# Mutating an antibody Fv against a KTSC domain protein

The surface covered by this antibody Fv lay on a KTSC domain-containing protein from Enterobacterales. It comprised a loop bearing isoleucine, arginine and histidine, the start of the following helix, a nearby turn, and the C-terminal strand with the loop leading into it.

Target: MENYANKSGDSQVVSFQIDANSIKVRFKNNHVYLYDIRHPGPEHLEKMKELARAGWGLNTYIESEVKTDFSSKVF

Starting Fv: VH: QVQLQQPGAELVKPGASVKLSCKASGYNITFYIMNWVKQRPGQGLEWIGNVLSFTGGINYNEKFKNKATLTVDTSSSTAYMQLSSLTSDDSAFYYCVREDRAEFDYWGQGTLVTVSA VL: EIVMTQAAPSVPVTPGESVSISCRSSKSLSEDGVRVDVNWFLQRPGQSPQLLIYRVSERYSGVPDRFSGSGSETAFTLRTSRVEAEDVGVYYCMQIGNNLITFGSGTKLELK

Predicted complex (target, then binder):
């Protein structure tokens, strides 16, 4: 897992792991979710990777655009 | 409007190969999974495999990994499946199917492959 | 490997009747917190399959509200109320896994 920069200072995202077809996201409550090409799909997935690397806007994007459309709850 | 165009029929000889086409229009093929499905006349559906165009990933049903070869040409928006070493067991309808986030939402009309001496 | 079984190969119905079609998986599809993806299709004679239900219970756009899906783990059901003549055909369930997609054997809905 790579640490999320949290440039806003108030994000619920702690860390992430990017792979070719997926991203895992860890939140402050220690839950980890897997997002992939089926949930939420390639367009959302690529945007999430971009925001994760930027350290800005990932949590807001998930809450507004992705919501509960994850592939699995890892933790 | 999303469309998947397949040729209606292919007549081929035993032992030969055939390359089936699936021309996609009305969407960007790069962002969707393309699946291939076999159906013998009057019988059920079998998944052959898929291509994940944006990563180049290819997955096969183990049953078909030595029979089918899946490719995609994003510049022409066309998916292909080559079937090799044809036998009468390969005579069937073959569908291409778009997958949008685990939904097989658009199906081609299917190509009837007939393997006959 | 996951096998999808539709125990009834055919179901005779009278127009207006309500009907349920069952599909069972050989192992739980919800194991290890994985999201369950099951599609249901109708294939009318001479046509390609068409999507009715996705994600177990979500009705695809344009599908009449008399169709519904339900289920969890190993047992999945397609229901249709007030059967109409255009509902005749073969119904297939399908599970979508990470590396394997499996269809049920099909259930033919026939008018008496």
């Amino acid at each position: 897992m790579e640490n999320y920069a949290n440039k806003s200072g108030d994000s619920q995202v702690v860390s992430f792991q990017i792979d070719a077809n997926s991203i895992k996201v860890r939140f402050k409550n220690n839950h980890v979710y897997l997002y992939d090409i089926r949930h939420p799909g390639p367009e959302h997935l690529e945007k999430m990777k971009e925001l994760a690397r930027a350290g800005w806007g990932l949590n807001t994007y998930i809450e507004s655009e992705v919501k509960t459309d994850f592939s699995s709850k890892v933790f | 409007q999303v469309q998947l165009q397949q040729p209606g029929a292919e007549l081929v000889k035993p032992g030969a190969s055939v390359k089936l086409s699936c021309k996609a229009s009305g969407y960007n093929i790069t962002f969707y999974i393309m699946n291939w499905v076999k159906q013998r006349p009057g019988q059920g559906l079998e998944w052959i495999g898929n291509v994940l165009s944006f990563t180049g990933g290819i997955n096969y049903n183990e049953k078909f990994k030595n029979k089918a070869t899946l490719t995609v040409d994003t510049s022409s928006s066309t998916a292909y499946m080559q079937l090799s070493s044809l036998t009468s067991d390969d005579s069937a309808f073959y569908y291409c199917v778009r997958e949008d986030r685990a939904e097989f939402d658009y199906w081609g009309q299917g190509t009837l492959v007939t393997v006959s001496a | 490997e996951i096998v999808m079984t539709q125990a009834a190969p055919s179901v005779p119905v009278t127009p207006g009747e309500s009907v349920s079609i069952s599909c069972r998986s050989s192992k739980s599809l919800s194991e290890d917190g994985v999201r369950v993806d099951v599609n249901w299709f109708l294939q009318r004679p001479g046509q390609s399959p068409q999507l009715l239900i996705y994600r177990v219970s979500e009705r695809y756009s344009g599908v009449p509200d008399r169709f519904s899906g339900s289920g969890s783990e190993t047992a999945f059901t397609l229901r249709t109320s007030r059967v109409e003549a255009e509902d005749v055909g073969v119904y297939y369930c399908m599970q979508i896994g990470n590396n394997l997609i499996t269809f049920g054997s099909g259930t033919k809905l026939e008018l008496k």

All structures were predicted, and every reported effect came from a computed assessment of the interface, not from measurement. Binder residues carry H: or L: for the heavy or light chain, target residues have no prefix, and numbering is sequential along each chain. Each step began from the template, the best design up to that point.

## Step 1: L:Gly33Arg + L:Asn98Gln

In simulations, L:Gly33Arg + L:Asn98Gln was predicted to bind about as favorably as the template, which stayed unchanged. L:Arg33 kept glycine's backbone-to-backbone hydrogen bond with Lys73, packed against that residue and bonded to the Val74 backbone. L:Gln98, like the asparagine, only grazed Arg38. The extra contacts brought no evident benefit.

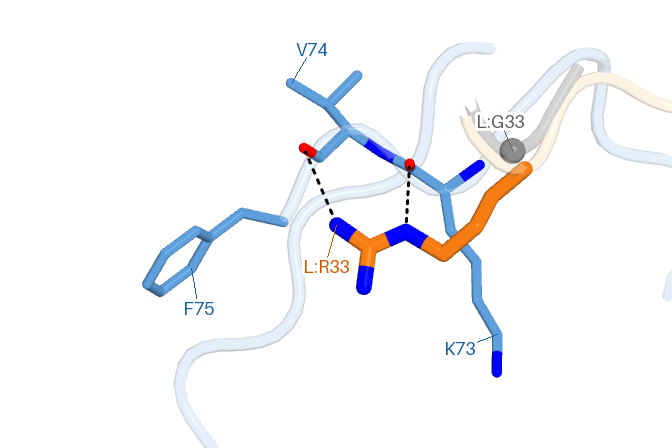
L:Gly33Arg beside Lys73, Val74 and Phe75, with the old residue gray, the new side chain orange and target residues blue. These views use one predicted model apiece and draw its polar contacts as dashes; the description keeps to bonds found in a majority of the models.

## Step 2: H:Ala102Ser + L:Arg35Val

With H:Ala102Ser + L:Arg35Val, computed affinity declined sharply, and the pair was dropped. H:Ala102 had rested against Arg38. L:Arg35 had packed on His39, hydrogen-bonded to the backbones of Thr68 and Phe70, and paired its own backbone with that of Ser71. The variant could not be placed reliably, leaving the responsible mutation unclear.

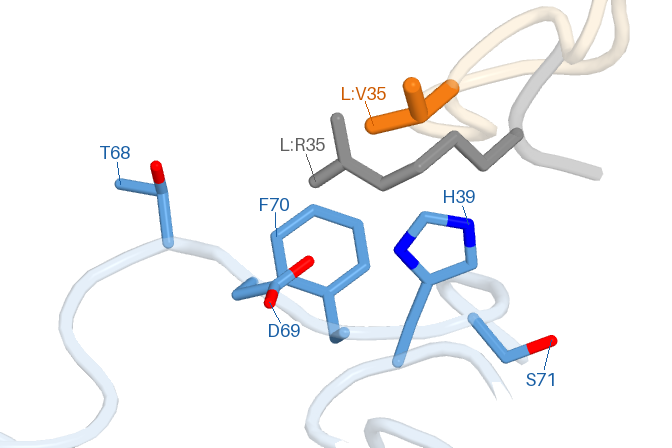
L:Arg35Val laid onto the template's pose, with His39, Thr68, Asp69, Phe70 and Ser71.

## Step 3: H:Ala102Tyr + L:Arg55His

I judged H:Ala102Tyr + L:Arg55His a heavy loser in predicted binding, and the template stood. No trustworthy complex emerged. Tyrosine may have been too large where alanine met Arg38, and histidine would poorly replace L:Arg55, which had formed a salt bridge with Asp69 and a hydrogen bond with His39.

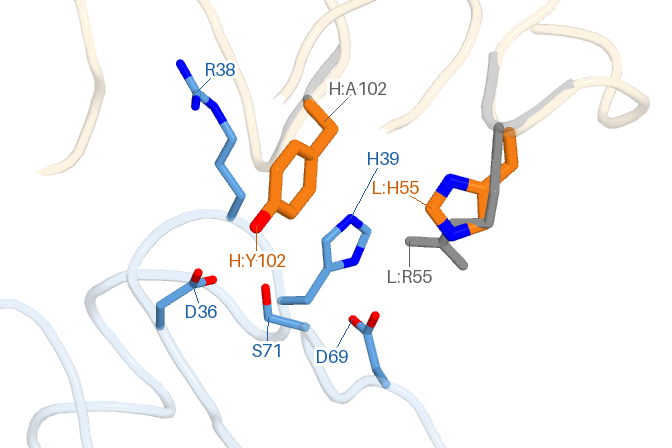
H:Ala102Tyr + L:Arg55His laid onto the template's pose, near Arg38, His39 and Asp69.

## Step 4: L:Gly33Pro + L:Asp37Ser

What L:Gly33Pro + L:Asp37Ser produced was far weaker modelled binding, so neither was kept. The variant's position on the target was uncertain. Proline restricts the backbone and lacks an amide hydrogen, which could have disrupted the pairing with Lys73. Serine might also have lost aspartate's hydrogen bond and packing with His39.

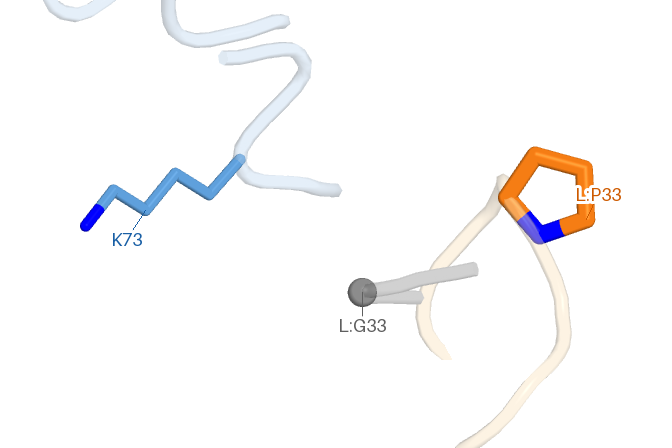
L:Gly33Pro laid onto the template's pose, beside Lys73.

## Step 5: H:Gly57Ser + L:Val34Ser

The model said H:Gly57Ser + L:Val34Ser strengthened the interface, and the variant became the template. H:Gly57 had made no consistent contact, whereas serine hydrogen-bonded to Asn21. L:Ser34 brushed Ser71 and Ser72 just as valine had, and H:Phe31 lost its packing on Glu43. The new bond was a plausible cause, although the mutations were not tested separately.

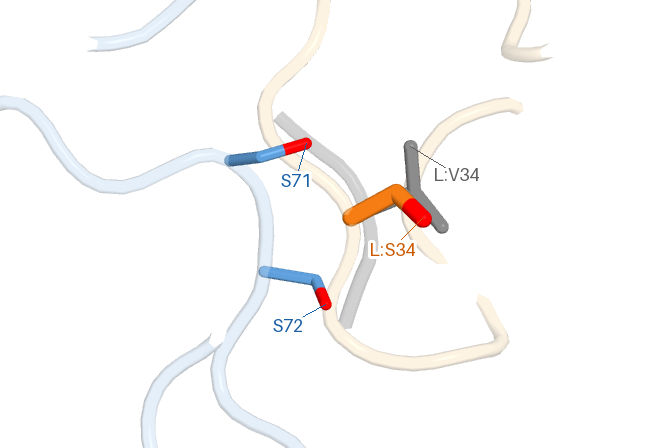
L:Val34Ser beside Ser71 and Ser72.

## Step 6: H:Arg101Leu

For H:Arg101Leu, predicted affinity fell below the template's, and arginine stayed. It had lain along Arg38, Pro40 and Gly41, while leucine reached only Arg38. The shorter, branched side chain apparently covered too little of this loop.

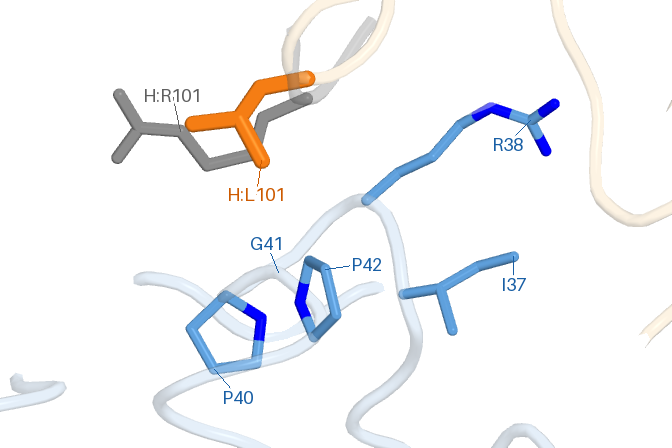
H:Arg101Leu with Ile37, Arg38, Pro40, Gly41 and Pro42.

## Step 7: H:Thr55Ser + L:Asp37Val

In simulations of the complex, H:Thr55Ser + L:Asp37Val was predicted to bind less favorably than the template and was set aside. H:Ser55 preserved the hydrogen bond to Asn21, while H:Leu52 gained packing on Asn21 and H:Phe54 on Ile37. L:Val37, however, scarcely reached His39, where aspartate had both packed and hydrogen-bonded. Losing that polar partner seemed the likelier cost.

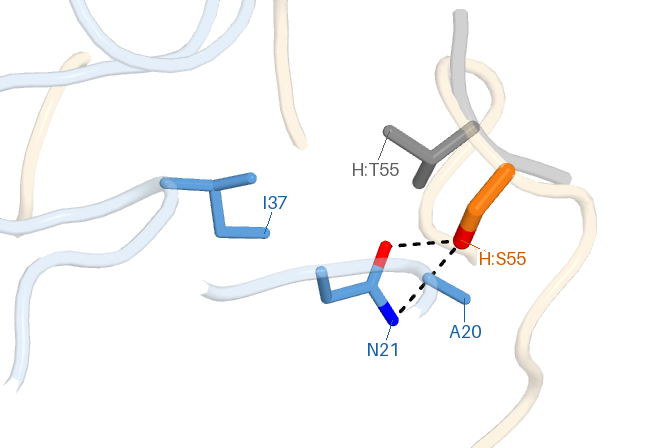
H:Thr55Ser with Ala20, Asn21 and Ile37.

## Step 8: L:Asp37His

In silico, affinity declined with L:Asp37His, so the template kept aspartate. Histidine still packed and hydrogen-bonded with His39, but H:Arg101 came away from Pro40 and L:Gly33 lost its backbone bond with Lys73. The larger ring may have preserved its own contact by displacing others.

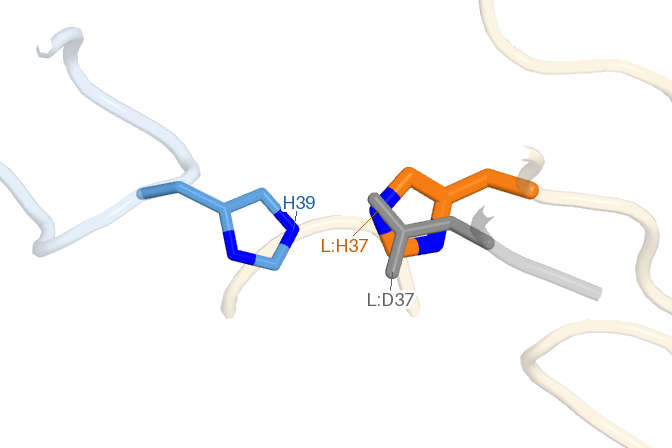
L:Asp37His beside the target's His39.

## Step 9: H:Ile33Leu + H:Glu103Lys

I counted H:Ile33Leu + H:Glu103Lys a winner for predicted binding, and both entered the template. Isoleucine had been touching Ile37 and Arg38, whereas leucine packed on Ile37 alone. Neither residue at H:103 engaged the target steadily. These contacts did not explain the gain or show which mutation supplied it.

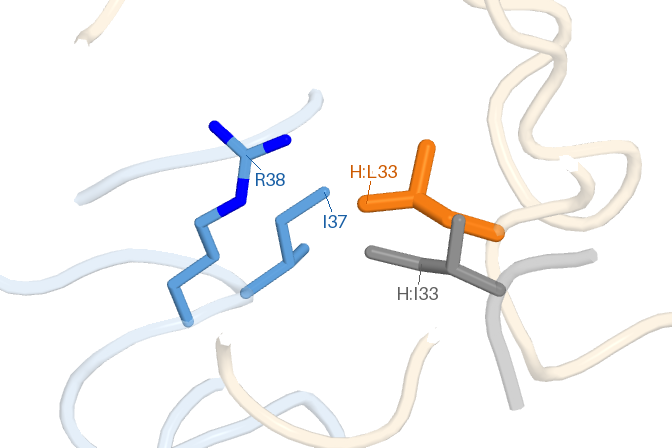
H:Ile33Leu with Ile37 and Arg38.

## Step 10: H:Glu99Asp + H:Arg101Phe

H:Glu99Asp + H:Arg101Phe produced much weaker computed binding and was discarded. In the template, H:Glu99 formed a salt bridge with Arg38 and H:Arg101 lay against Gly41. The variant had no dependable pose. Aspartate, one methylene shorter, may have fallen short of Arg38, or the rigid phenyl ring may have fitted the loop poorly.

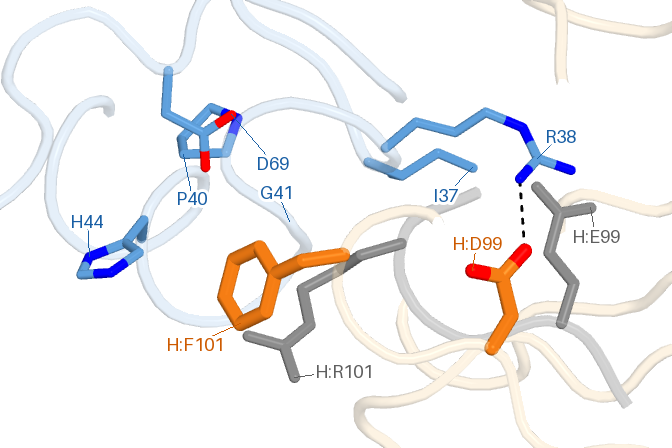
H:Glu99Asp + H:Arg101Phe near Ile37, Arg38, Pro40 and Gly41.

## Step 11: H:Leu33Val + L:Arg55Thr

According to the model, H:Leu33Val + L:Arg55Thr weakened the interface, and the template was retained. Valine only skimmed Ile37, where leucine had packed. L:Arg55 was by then in light contact with His39 and Asp69, and threonine lost even that. H:Leu52 gained packing on Pro42, apparently too little to offset the shortened side chains.

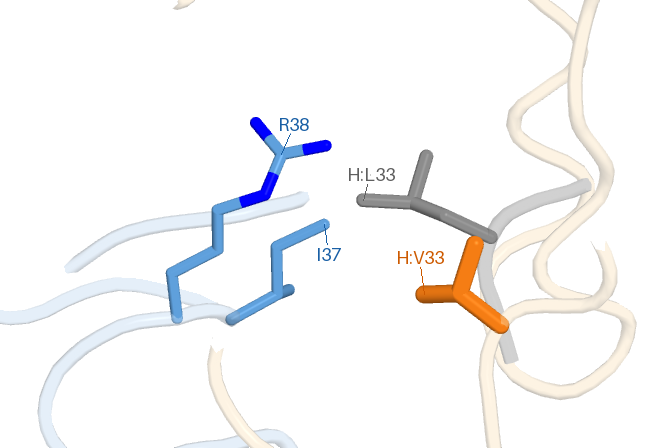
H:Leu33Val with Ile37 and Arg38.

## Step 12: L:Arg35Thr

With L:Arg35Thr, predicted affinity rose, and the mutation was carried forward. Threonine gave up arginine's bond to the Thr68 backbone but kept the His39 packing, the bond to the Phe70 backbone and the backbone pairing with Ser71. It also packed on Ser71 and made another hydrogen bond to its backbone. A compact, β-branched residue favors an extended conformation, which probably suited pairing with this strand.

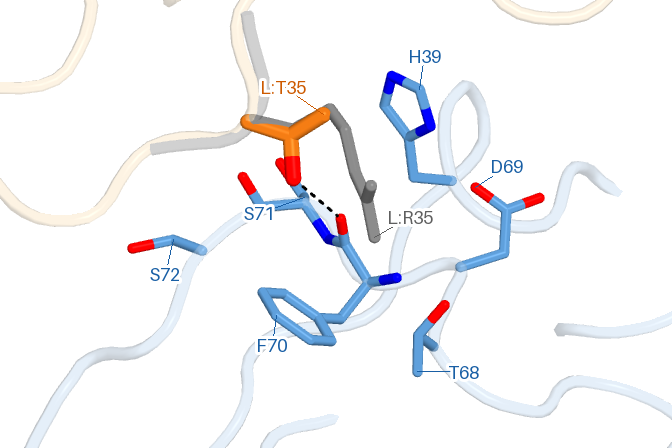
L:Arg35Thr with His39 and the stretch from Thr68 to Ser72.

## Step 13: L:Gly33Thr

In simulations, L:Gly33Thr was predicted to bind less favorably than the template, so glycine remained. Threonine hydrogen-bonded to the Lys73 backbone, but the backbone-to-backbone bond disappeared. Arginine had preserved that bond in step 1 and been tolerated, suggesting that the pairing mattered more than glycine itself.

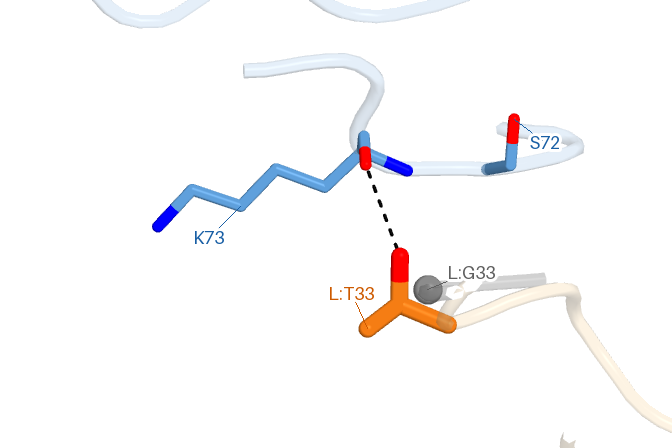
L:Gly33Thr beside Ser72 and Lys73.

## Step 14: H:Leu52Phe

Computed affinity improved greatly with H:Leu52Phe, which joined the template. Leucine had packed on Ile37, while phenylalanine covered both Ile37 and Pro42 at the start of the helix. The broad ring probably buried this hydrophobic patch more fully than leucine, which had reached Pro42 only in otherwise poorer variants.

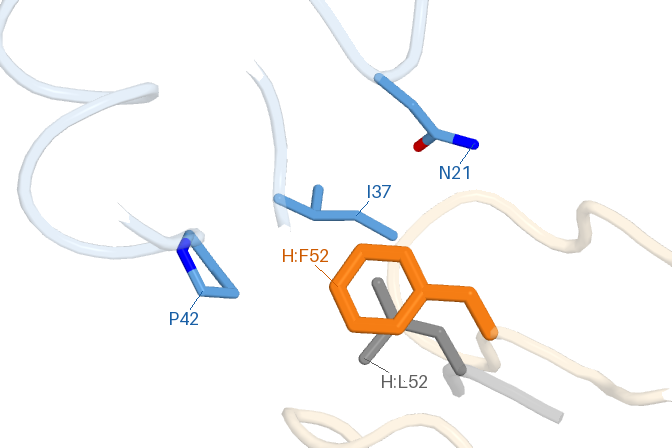
H:Leu52Phe with Asn21, Ile37 and Pro42.

## Step 15: H:Tyr32His + L:Thr35Val

I rated H:Tyr32His + L:Thr35Val roughly neutral for predicted binding, and the template did not change. Neither residue at H:32 made a lasting contact. L:Val35 kept the packing on His39 and Ser71 and the backbone pairing, and traded the hydrogen bond to Phe70 for packing against it. Tolerance of valine here cast suspicion on H:Ala102Ser in step 2, though the surrounding sequence differed.

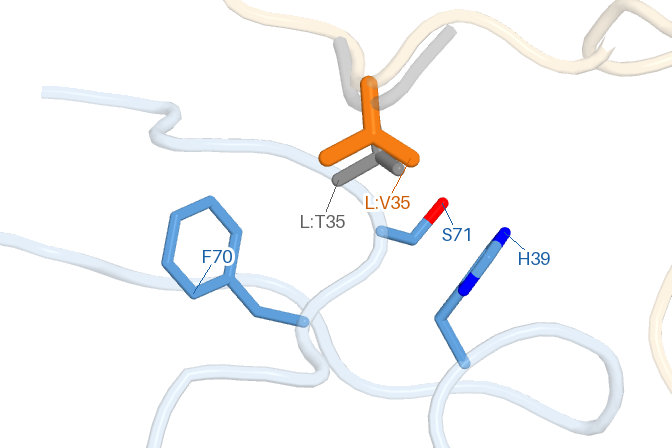
L:Thr35Val with His39, Phe70 and Ser71.

## Step 16: H:Ser57Glu

H:Ser57Glu left modelled binding essentially unaltered, and serine was kept. Both side chains hydrogen-bonded to Asn21, suggesting that a polar partner sufficed and that extra length and charge added little.

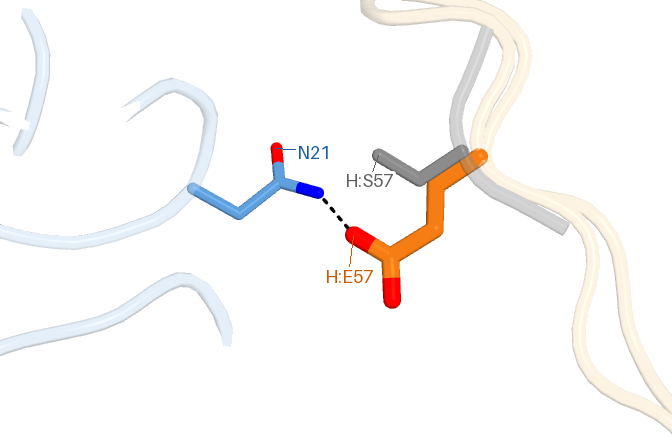
H:Ser57Glu beside Asn21.

## The final template and what the target favored

The best design came from step 14 and carried H:Ile33Leu + H:Leu52Phe + H:Gly57Ser + H:Glu103Lys + L:Val34Ser + L:Arg35Thr. Its interface was modelled with confidence, and its predicted binding was far better than the starting Fv's.

Final Fv: VH: QVQLQQPGAELVKPGASVKLSCKASGYNITFYLMNWVKQRPGQGLEWIGNVFSFTGSINYNEKFKNKATLTVDTSSSTAYMQLSSLTSDDSAFYYCVREDRAKFDYWGQGTLVTVSA VL: EIVMTQAAPSVPVTPGESVSISCRSSKSLSEDGSTVDVNWFLQRPGQSPQLLIYRVSERYSGVPDRFSGSGSETAFTLRTSRVEAEDVGVYYCMQIGNNLITFGSGTKLELK

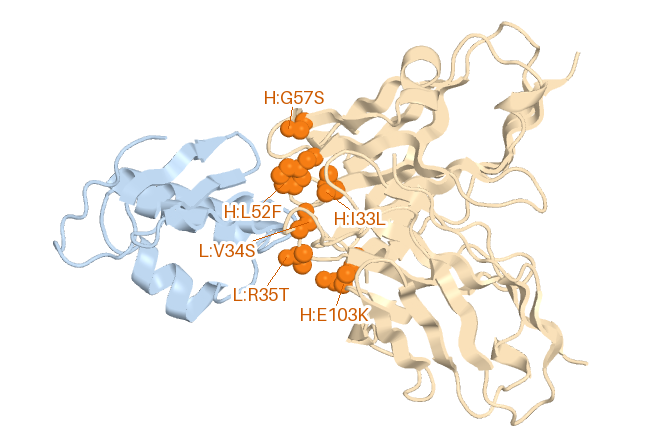
The final complex, with the target pale blue, the binder pale orange and side chains that differ from the start as orange spheres.

The predictions favored hydrophobic cover over Ile37 and Pro42, most clearly an aromatic ring at H:52, accompanied by leucine at H:33. Beside this patch, H:Phe54 rested on Glu46, and Asn21 suited hydrogen-bonding side chains at H:55 and H:57.

At the central loop, the favored arrangement held Arg38 through a salt bridge from H:Glu99, a backbone hydrogen bond from L:Gly97, and packing from the long H:Arg101, the small H:Ala102 and L:Ile96. His39 was best served by aspartate at L:37, with L:Arg55 packing alongside and bridging to Asp69. Along the strand, the models favored backbone pairing with Ser71 and Lys73, using threonine or valine at L:35 and a residue such as glycine at L:33.

The predictions argued against leucine at H:101, histidine at L:37 and threonine at L:33. With less certainty, because those mutations came in pairs, they also disfavored proline at L:33, serine or valine at L:37, enlarging H:102, and shortening H:33, H:99 or L:55.